Scientist: A leucine on one of the target's helices sits amid side chains from the nanobody's loops and framework. The target is a DUF721 domain-containing protein from Acidobacteriota, possibly just one domain of it: MKQSRPVARQPQNALNQYVAALEEVYPAAKGRAHITVRSDNRVMVSVPLPTRVRERMRLFDQMAEVGTKLLLETDQYIILSGQ

The starting nanobody is: EVQLVESGGGLVQPGGSLRLSCAASGSVFNIVIKAWYRQAPGKGRELVAGINSGGATNYADSVKGRFTISRDNAKNTLYLQMNSLRPEDTAVYYCAFAIANPVTGRVKSYWGQGTLVTVSS

Folding the sequences together gives this model.
């Protein structure tokens, strides 16, 4: 039997969830996120990144988990980047 | 058209190991993400591990250090090595691929049927 999966019908909901998760794990991003959509439909969330390498790597790892979830569950491809 | 089939599930004692496989059939191009999810009885699906096209991995906190996601690009196969298994790892495990259309960039996700893992004394 084929597994039913969610169909992405509310792109703003996925982006809102991504930003909320980002602000929870990295409060310095609050009010600082700049959102752009690339021509390949990838959503770029740009924030000032932590200056310490270990903190920055941890942030990318945490947000990669969030991004993977939203991509597979809602078909919205959202990526963290630096300003 | 892409079909994913999981295998390797079974009954194992706490502390044991299992290796799950996910075989992709069909013509697969531009895979952006490959991932394992699980769904325990009475709970929602949760992401266990993901690996992107560049080989970077991510893991749920509950499995870090115990589970390893890997891939065989030549065979379009995804693996999950599960060590130090615990009863709370009991779940149906699903593989999922996200594939981007090379022209439009739009992503479509494909899911397998699942394989049951039971960790019990």
């Amino acid at each position: 039997m084929k597994q039913s999966r969610p169909v992405a019908r509310q792109p703003q909901n996925a982006l809102n969830q991504y930003v909320a998760a980002l602000e929870e794990v990295y409060p310095a991003a609050k009010g600082r996120a700049h959102i752009t959509v690339r021509s390949d439909n990838r959503v770029m969330v740009s924030v000032p990144l932590p200056t310490r390498v270990r903190e920055r790597m941890r942030l990318f790892d945490q947000m990669a988990e969030v991004g993977t979830k939203l991509l597979l569950e809602t078909d919205q491809y959202i990526i963290l980047s630096g300003q | 058209e892409v079909q994913l089939v999981e295998s390797g599930g079974g009954l194992v004692q706490p502390g044991g190991s299992l290796r799950l496989s996910c075989a992709a059939s069909g013509s697969v191009f531009n895979i952006v993400i490959k991932a394992w999810y699980r769904q325990a009885p009475g709970k929602g699906r949760e992401l266990v591990a993901g690996i992107n096209s560049g080989g970077a991995t991510n893991y749920a906190d509950s499995v870090k250090g115990r589970f390893t996601i890997s891939r065989d690009n030549a065979k379009n196969t995804l693996y999950l090595q599960m060590n130090s298994l615990r009863p709370e790892d009991t779940a149906v495990y699903y593989c999922a691929f996200a594939i981007a259309n090379p022209v439009t960039g739009r992503v479509k996700s494909y899911w397998g049927q699942g394989t049951l893992v039971t960790v019990s004394s």

Colleague: That leucine is Leu72, numbering sequentially along each chain. The site also includes its helical neighbor Leu71, Asp75 in a loop, and Asn41 and Tyr77 on strands. All structures and binding effects here come from computation, not measurement. Each round is compared with the reference, the best design so far.

Scientist: Is Ser109Arg a predicted gain, loss or neutral change for binding?

Colleague: A large loss. The binder's Ser109, in CDR3, rests against the target's Leu72 and hydrogen-bonds to Asp75. Arginine might seem a natural partner for aspartate, but the variant has no reliable placement on the target. A long side chain probably cannot stand in for a short hydroxyl here.

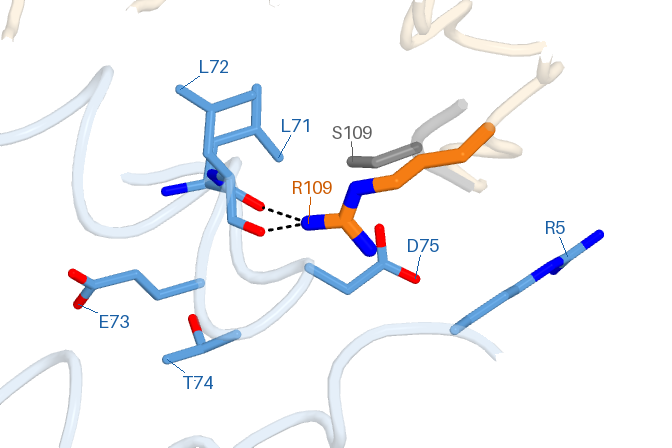
Ser109Arg near the target's Leu72 and Asp75, with the old side chain gray, the new one orange and target residues blue. In every panel, a dashed line is a polar contact in that particular model; the discussion ignores those that don't recur across predictions.

Scientist: Would Ala35His be expected to bind less well than the reference?

Colleague: Yes, far less well. The binder's Ala35, in CDR1, only grazes the target's Thr68 and Leu72. With histidine, the way the proteins meet becomes uncertain. Light contact need not mean spare room, and the ring may crowd the helix.

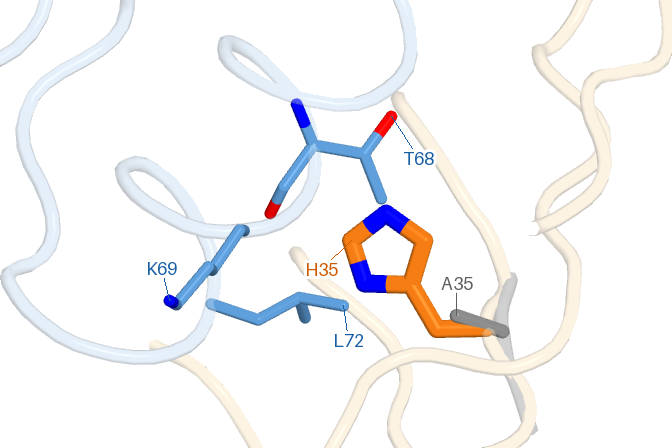
Ala35His, laid onto the reference pose, near the target's Thr68, Lys69 and Leu72.

Scientist: Where does Val32Tyr land relative to the reference?

Colleague: Far below it in the predictions. The binder's Val32, in CDR1, lies against the target's Tyr77. Aromatic rings can pack well together, but no trustworthy complex emerges. I infer that valine's compact, branched shape suits this contact.

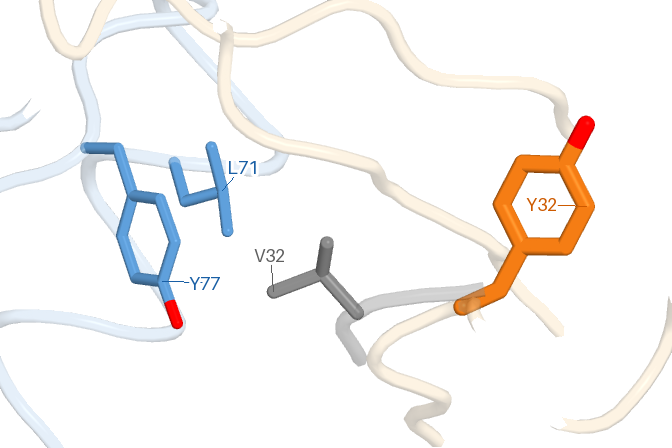
Val32Tyr, laid onto the reference pose, beside the target's Leu71 and Tyr77.

Scientist: Suppose Ala96Gln were introduced. What would happen to binding?

Colleague: It is predicted to weaken sharply. The binder's Ala96, in CDR3, sets its methyl group against the target's Leu72, while the glutamine variant has no dependable fit. A larger, polar group is presumably a poor match for that hydrophobic contact.

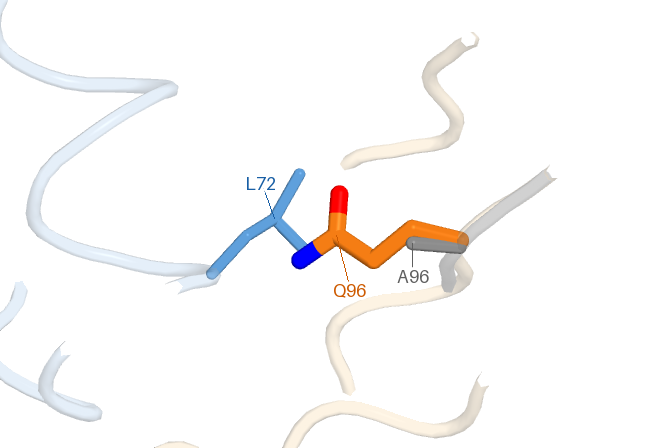
Ala96Gln, laid onto the reference pose, beside the target's Leu72.

Scientist: How would you label Ser109Leu?

Colleague: A large predicted loss. Leucine could in principle pack with the target's Leu72, but it adds bulk and cannot make serine's hydrogen bond to Asp75. Its actual contacts are unclear, since the complex is not resolved with confidence.

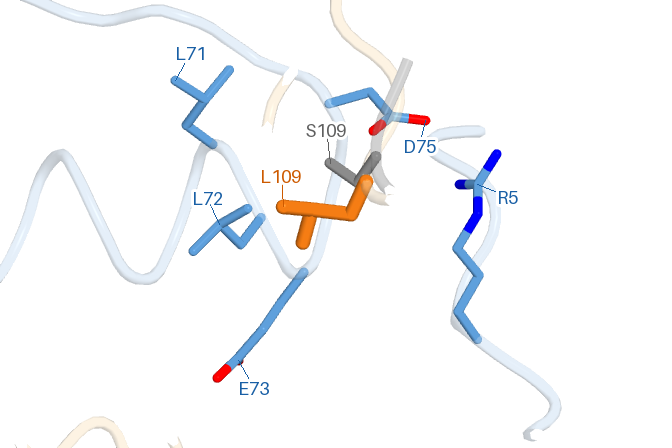
Ser109Leu, laid onto the reference pose, near the target's Leu72 and Asp75.

Scientist: Would Val32Phe bind less well than the reference?

Colleague: Yes, much less well, as modelled. Valine's contact with the target's Tyr77 again gives way to an uncertain arrangement. Phenylalanine lacks tyrosine's hydroxyl, so that group alone is unlikely to explain the earlier result.

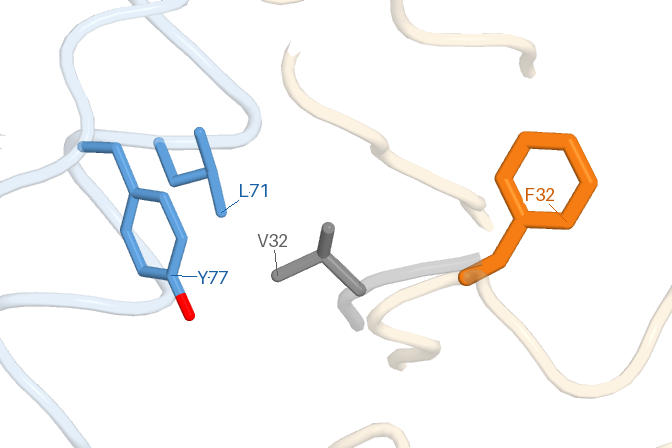
Val32Phe, laid onto the reference pose, beside the target's Leu71 and Tyr77.

Scientist: Where does Ser109Asp fall?

Colleague: Plainly below the reference in predicted binding, though less drastically than arginine or leucine. No convincing binding geometry appears. Aspartate is closer to serine in size, but it would replace a hydrogen-bond donor with a negative charge facing the target's Asp75, which may repel it.

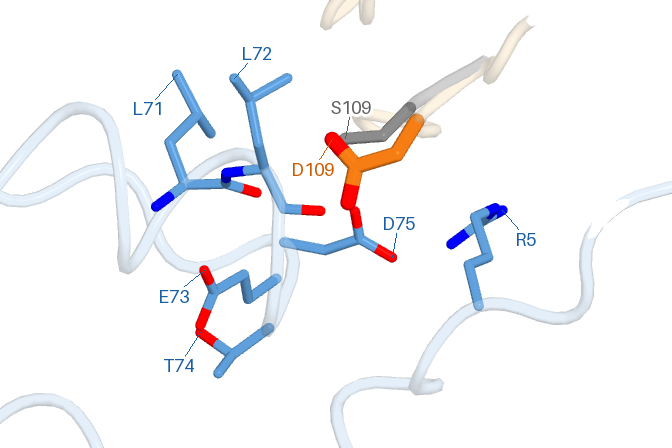
Ser109Asp, laid onto the reference pose, near the target's Leu72 and Asp75.

Scientist: What if the binder carried Lys108Asn?

Colleague: Binding would probably weaken, by a clear margin in the predictions. The binder's Lys108, in CDR3, just brushes the target's Asp75, and the variant cannot be positioned reliably. So faint a contact explains little, although losing a positive charge near that aspartate might matter.

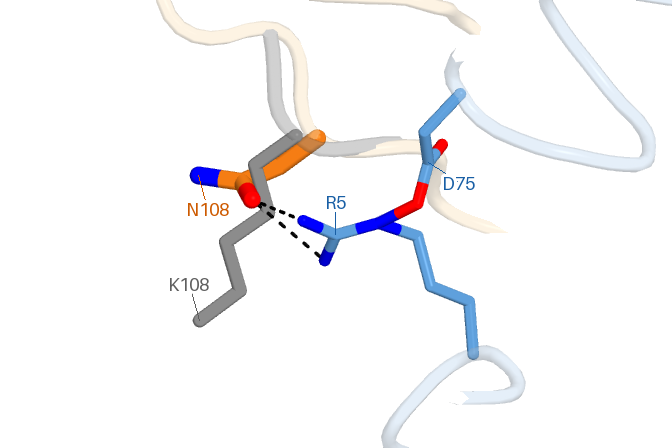
Lys108Asn near the target's Arg5 and Asp75.

Scientist: Gain, loss or neutral for Ala96Ser?

Colleague: A large computed loss. Serine adds only a hydroxyl to the methyl group touching the target's Leu72, yet the binding mode becomes doubtful. Together with glutamine, this suggests that the spot tolerates polarity poorly, even in a small residue.

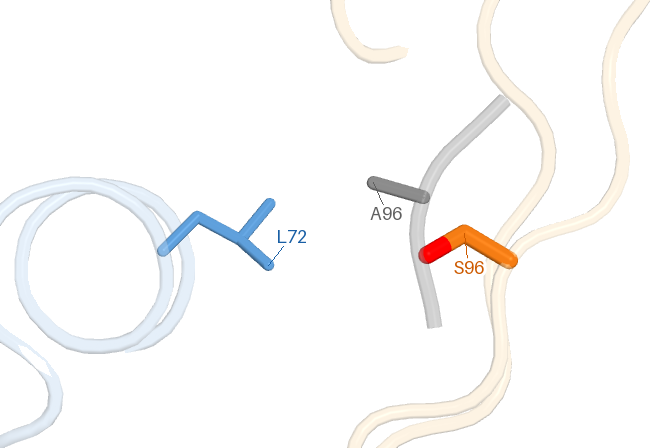
Ala96Ser beside the target's Leu72.

Scientist: Would Ser109His be a weaker binder than the reference?

Colleague: Yes, far weaker by prediction. Histidine can donate a hydrogen bond, as serine does to the target's Asp75, but no credible docking results. The donor probably also has to be small enough to sit beside Leu72.

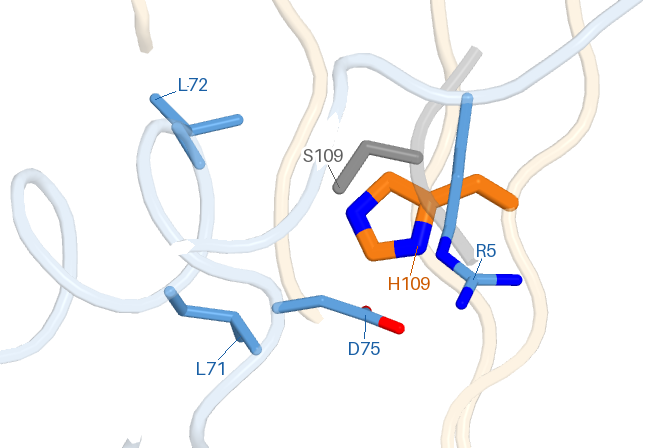
Ser109His near the target's Leu71, Leu72 and Asp75.

Scientist: How does Ala98Met compare with the reference?

Colleague: It is predicted to land far below. The binder's Ala98, in CDR3, nestles against the target's Leu71, whereas methionine leaves the interface undefined. Both are nonpolar, so limited space seems the likelier cause.

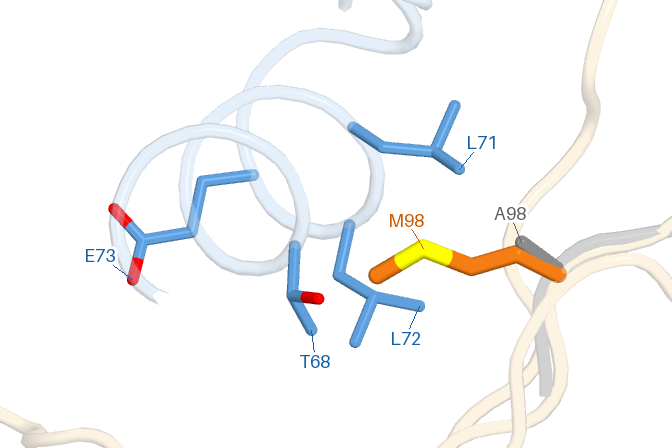
Ala98Met, laid onto the reference pose, near the target's Leu71 and Leu72.

Scientist: Suppose we take Gly105Asn. What happens to binding?

Colleague: Probably little change at all, according to the model. The binder's Gly105, in CDR3, skims the target's Asp40 and Asn41, while asparagine makes a backbone hydrogen bond with Arg42. This polar edge appears to accept a side chain, but the new bond brings no evident advantage, so the mutation is not kept.

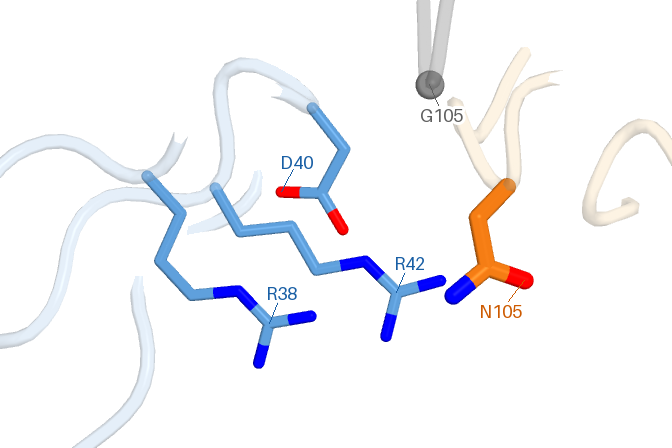
Gly105Asn near the target's Arg38, Asp40 and Arg42.

Scientist: Which label fits Ala98Leu?

Colleague: Loss, and a large one in the predictions. Alanine's packing against the target's Leu71 is replaced by no well-defined pose. Branched leucine fares like flexible methionine, supporting the idea that there is little room beyond a methyl group.

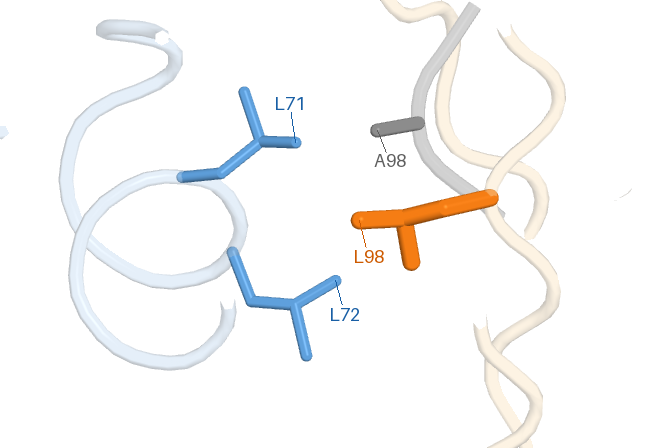
Ala98Leu beside the target's Leu71 and Leu72.

Scientist: Is Ser109Met expected to bind less well than the reference?

Colleague: Yes, far less well, and its placement is unsettled. Methionine is flexible, but it offers no hydroxyl to the target's Asp75 and needs more space by Leu72. Serine seems to combine small size and hydrogen bonding in a way these replacements cannot.

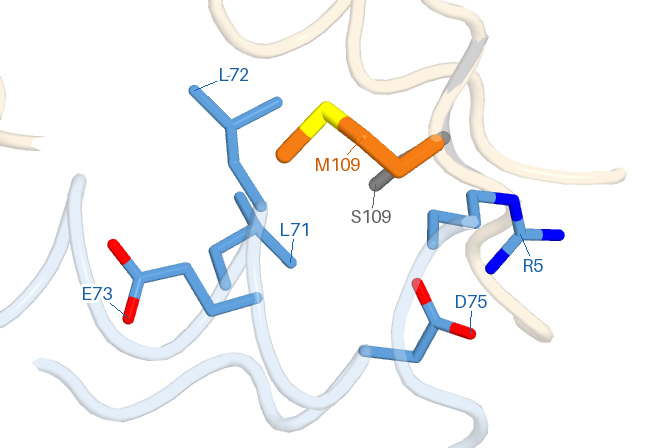
Ser109Met, laid onto the reference pose, near the target's Leu72 and Asp75.

Scientist: Where does Val32Ala stand against the reference?

Colleague: Far below it, as computed, with no firm orientation on the target. Alanine removes the branches available to pack on the target's Tyr77. Since both shrinking and enlarging this residue hurt, the contact probably needs something close to valine's dimensions.

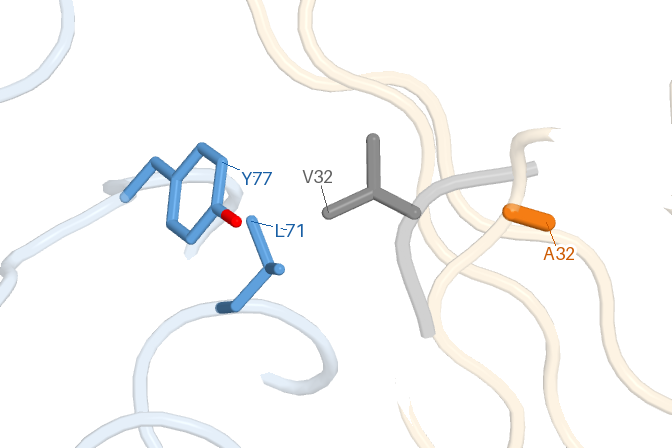
Val32Ala, laid onto the reference pose, beside the target's Leu71 and Tyr77.

Scientist: What would introducing Ala100Leu do to binding?

Colleague: It would likely improve, with a clear predicted gain. The binder's Ala100, in CDR3, has no persistent contact with the target, and leucine only just reaches Asp40. That touch hardly explains the result, though leucine might influence the loop's shape. This variant becomes the reference.

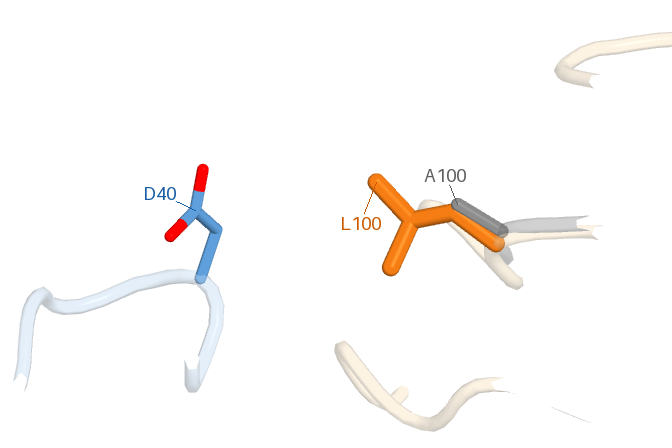
Ala100Leu near the target's Asp40.

Scientist: With Ala100Leu carried forward, is Val107Phe a gain, a loss or neutral?

Colleague: A large predicted gain, and it becomes the reference. The binder's Val107, in CDR3, packs against the target's Leu71 and Tyr77. Phenylalanine keeps those contacts and extends to Asn41 and Asp75. Elsewhere, the binder's Ile33 gains contact with Tyr77, while Ser109 loses a hydrogen bond to the backbone of Leu72 but keeps the one to Asp75. The ring seems to fill space between helix and strands that valine leaves open.

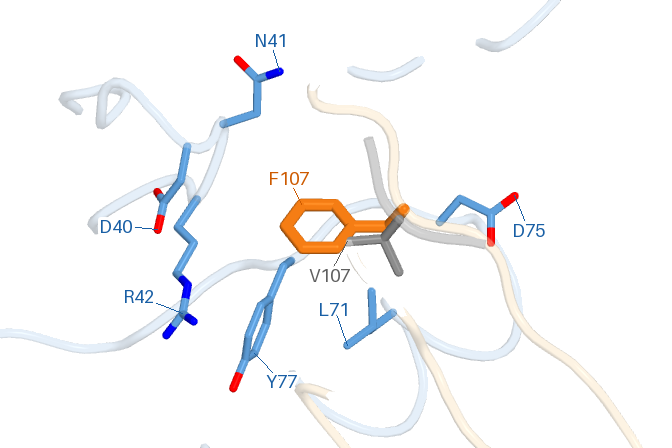
Val107Phe among the target's Asn41, Leu71, Asp75 and Tyr77.

Scientist: Which design is best overall?

Colleague: Ala100Leu+Val107Phe, which is predicted to bind far better than the start, although confidence in its interface is only moderate. Its sequence is: EVQLVESGGGLVQPGGSLRLSCAASGSVFNIVIKAWYRQAPGKGRELVAGINSGGATNYADSVKGRFTISRDNAKNTLYLQMNSLRPEDTAVYYCAFAILNPVTGRFKSYWGQGTLVTVSS

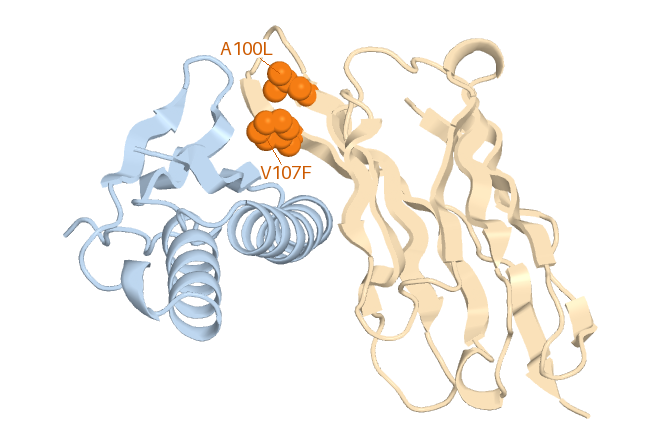
The final complex, with the target pale blue, the binder pale orange and the side chains that differ from the start as orange spheres.

Scientist: So what does this target want from a binder?

Colleague: The predictions favor close, mostly hydrophobic packing around its Leu71, Leu72 and Tyr77. On the binder, that means small, nonpolar Ala96 and Ala98 against the leucines, mid-sized Val32 against Tyr77, and aromatic Phe107 reaching from the helix to the strands. Ser109 supplies a compact hydrogen-bond donor for the target's Asp75. Leucine is preferred to alanine at binder position 100, and lysine to asparagine at 108, for less obvious reasons.

The binder's Ile33, Trp111 and Tyr37 also cover Leu72, with Tyr37 hydrogen-bonding to the target's Glu73. Farther along the helix, the binder's Leu47 lies against Glu65, Thr68 and Lys69, and its Asn58 hydrogen-bonds to Thr68. These residues are never varied, so their preferences remain open.

The predictions argue against added bulk at binder positions 35, 98 and 109, polar groups at 96, a negative charge facing Asp75, and either an aromatic ring or alanine at 32. They favor a larger side chain where it can reach more target surface while keeping the existing packing, as Phe107 does.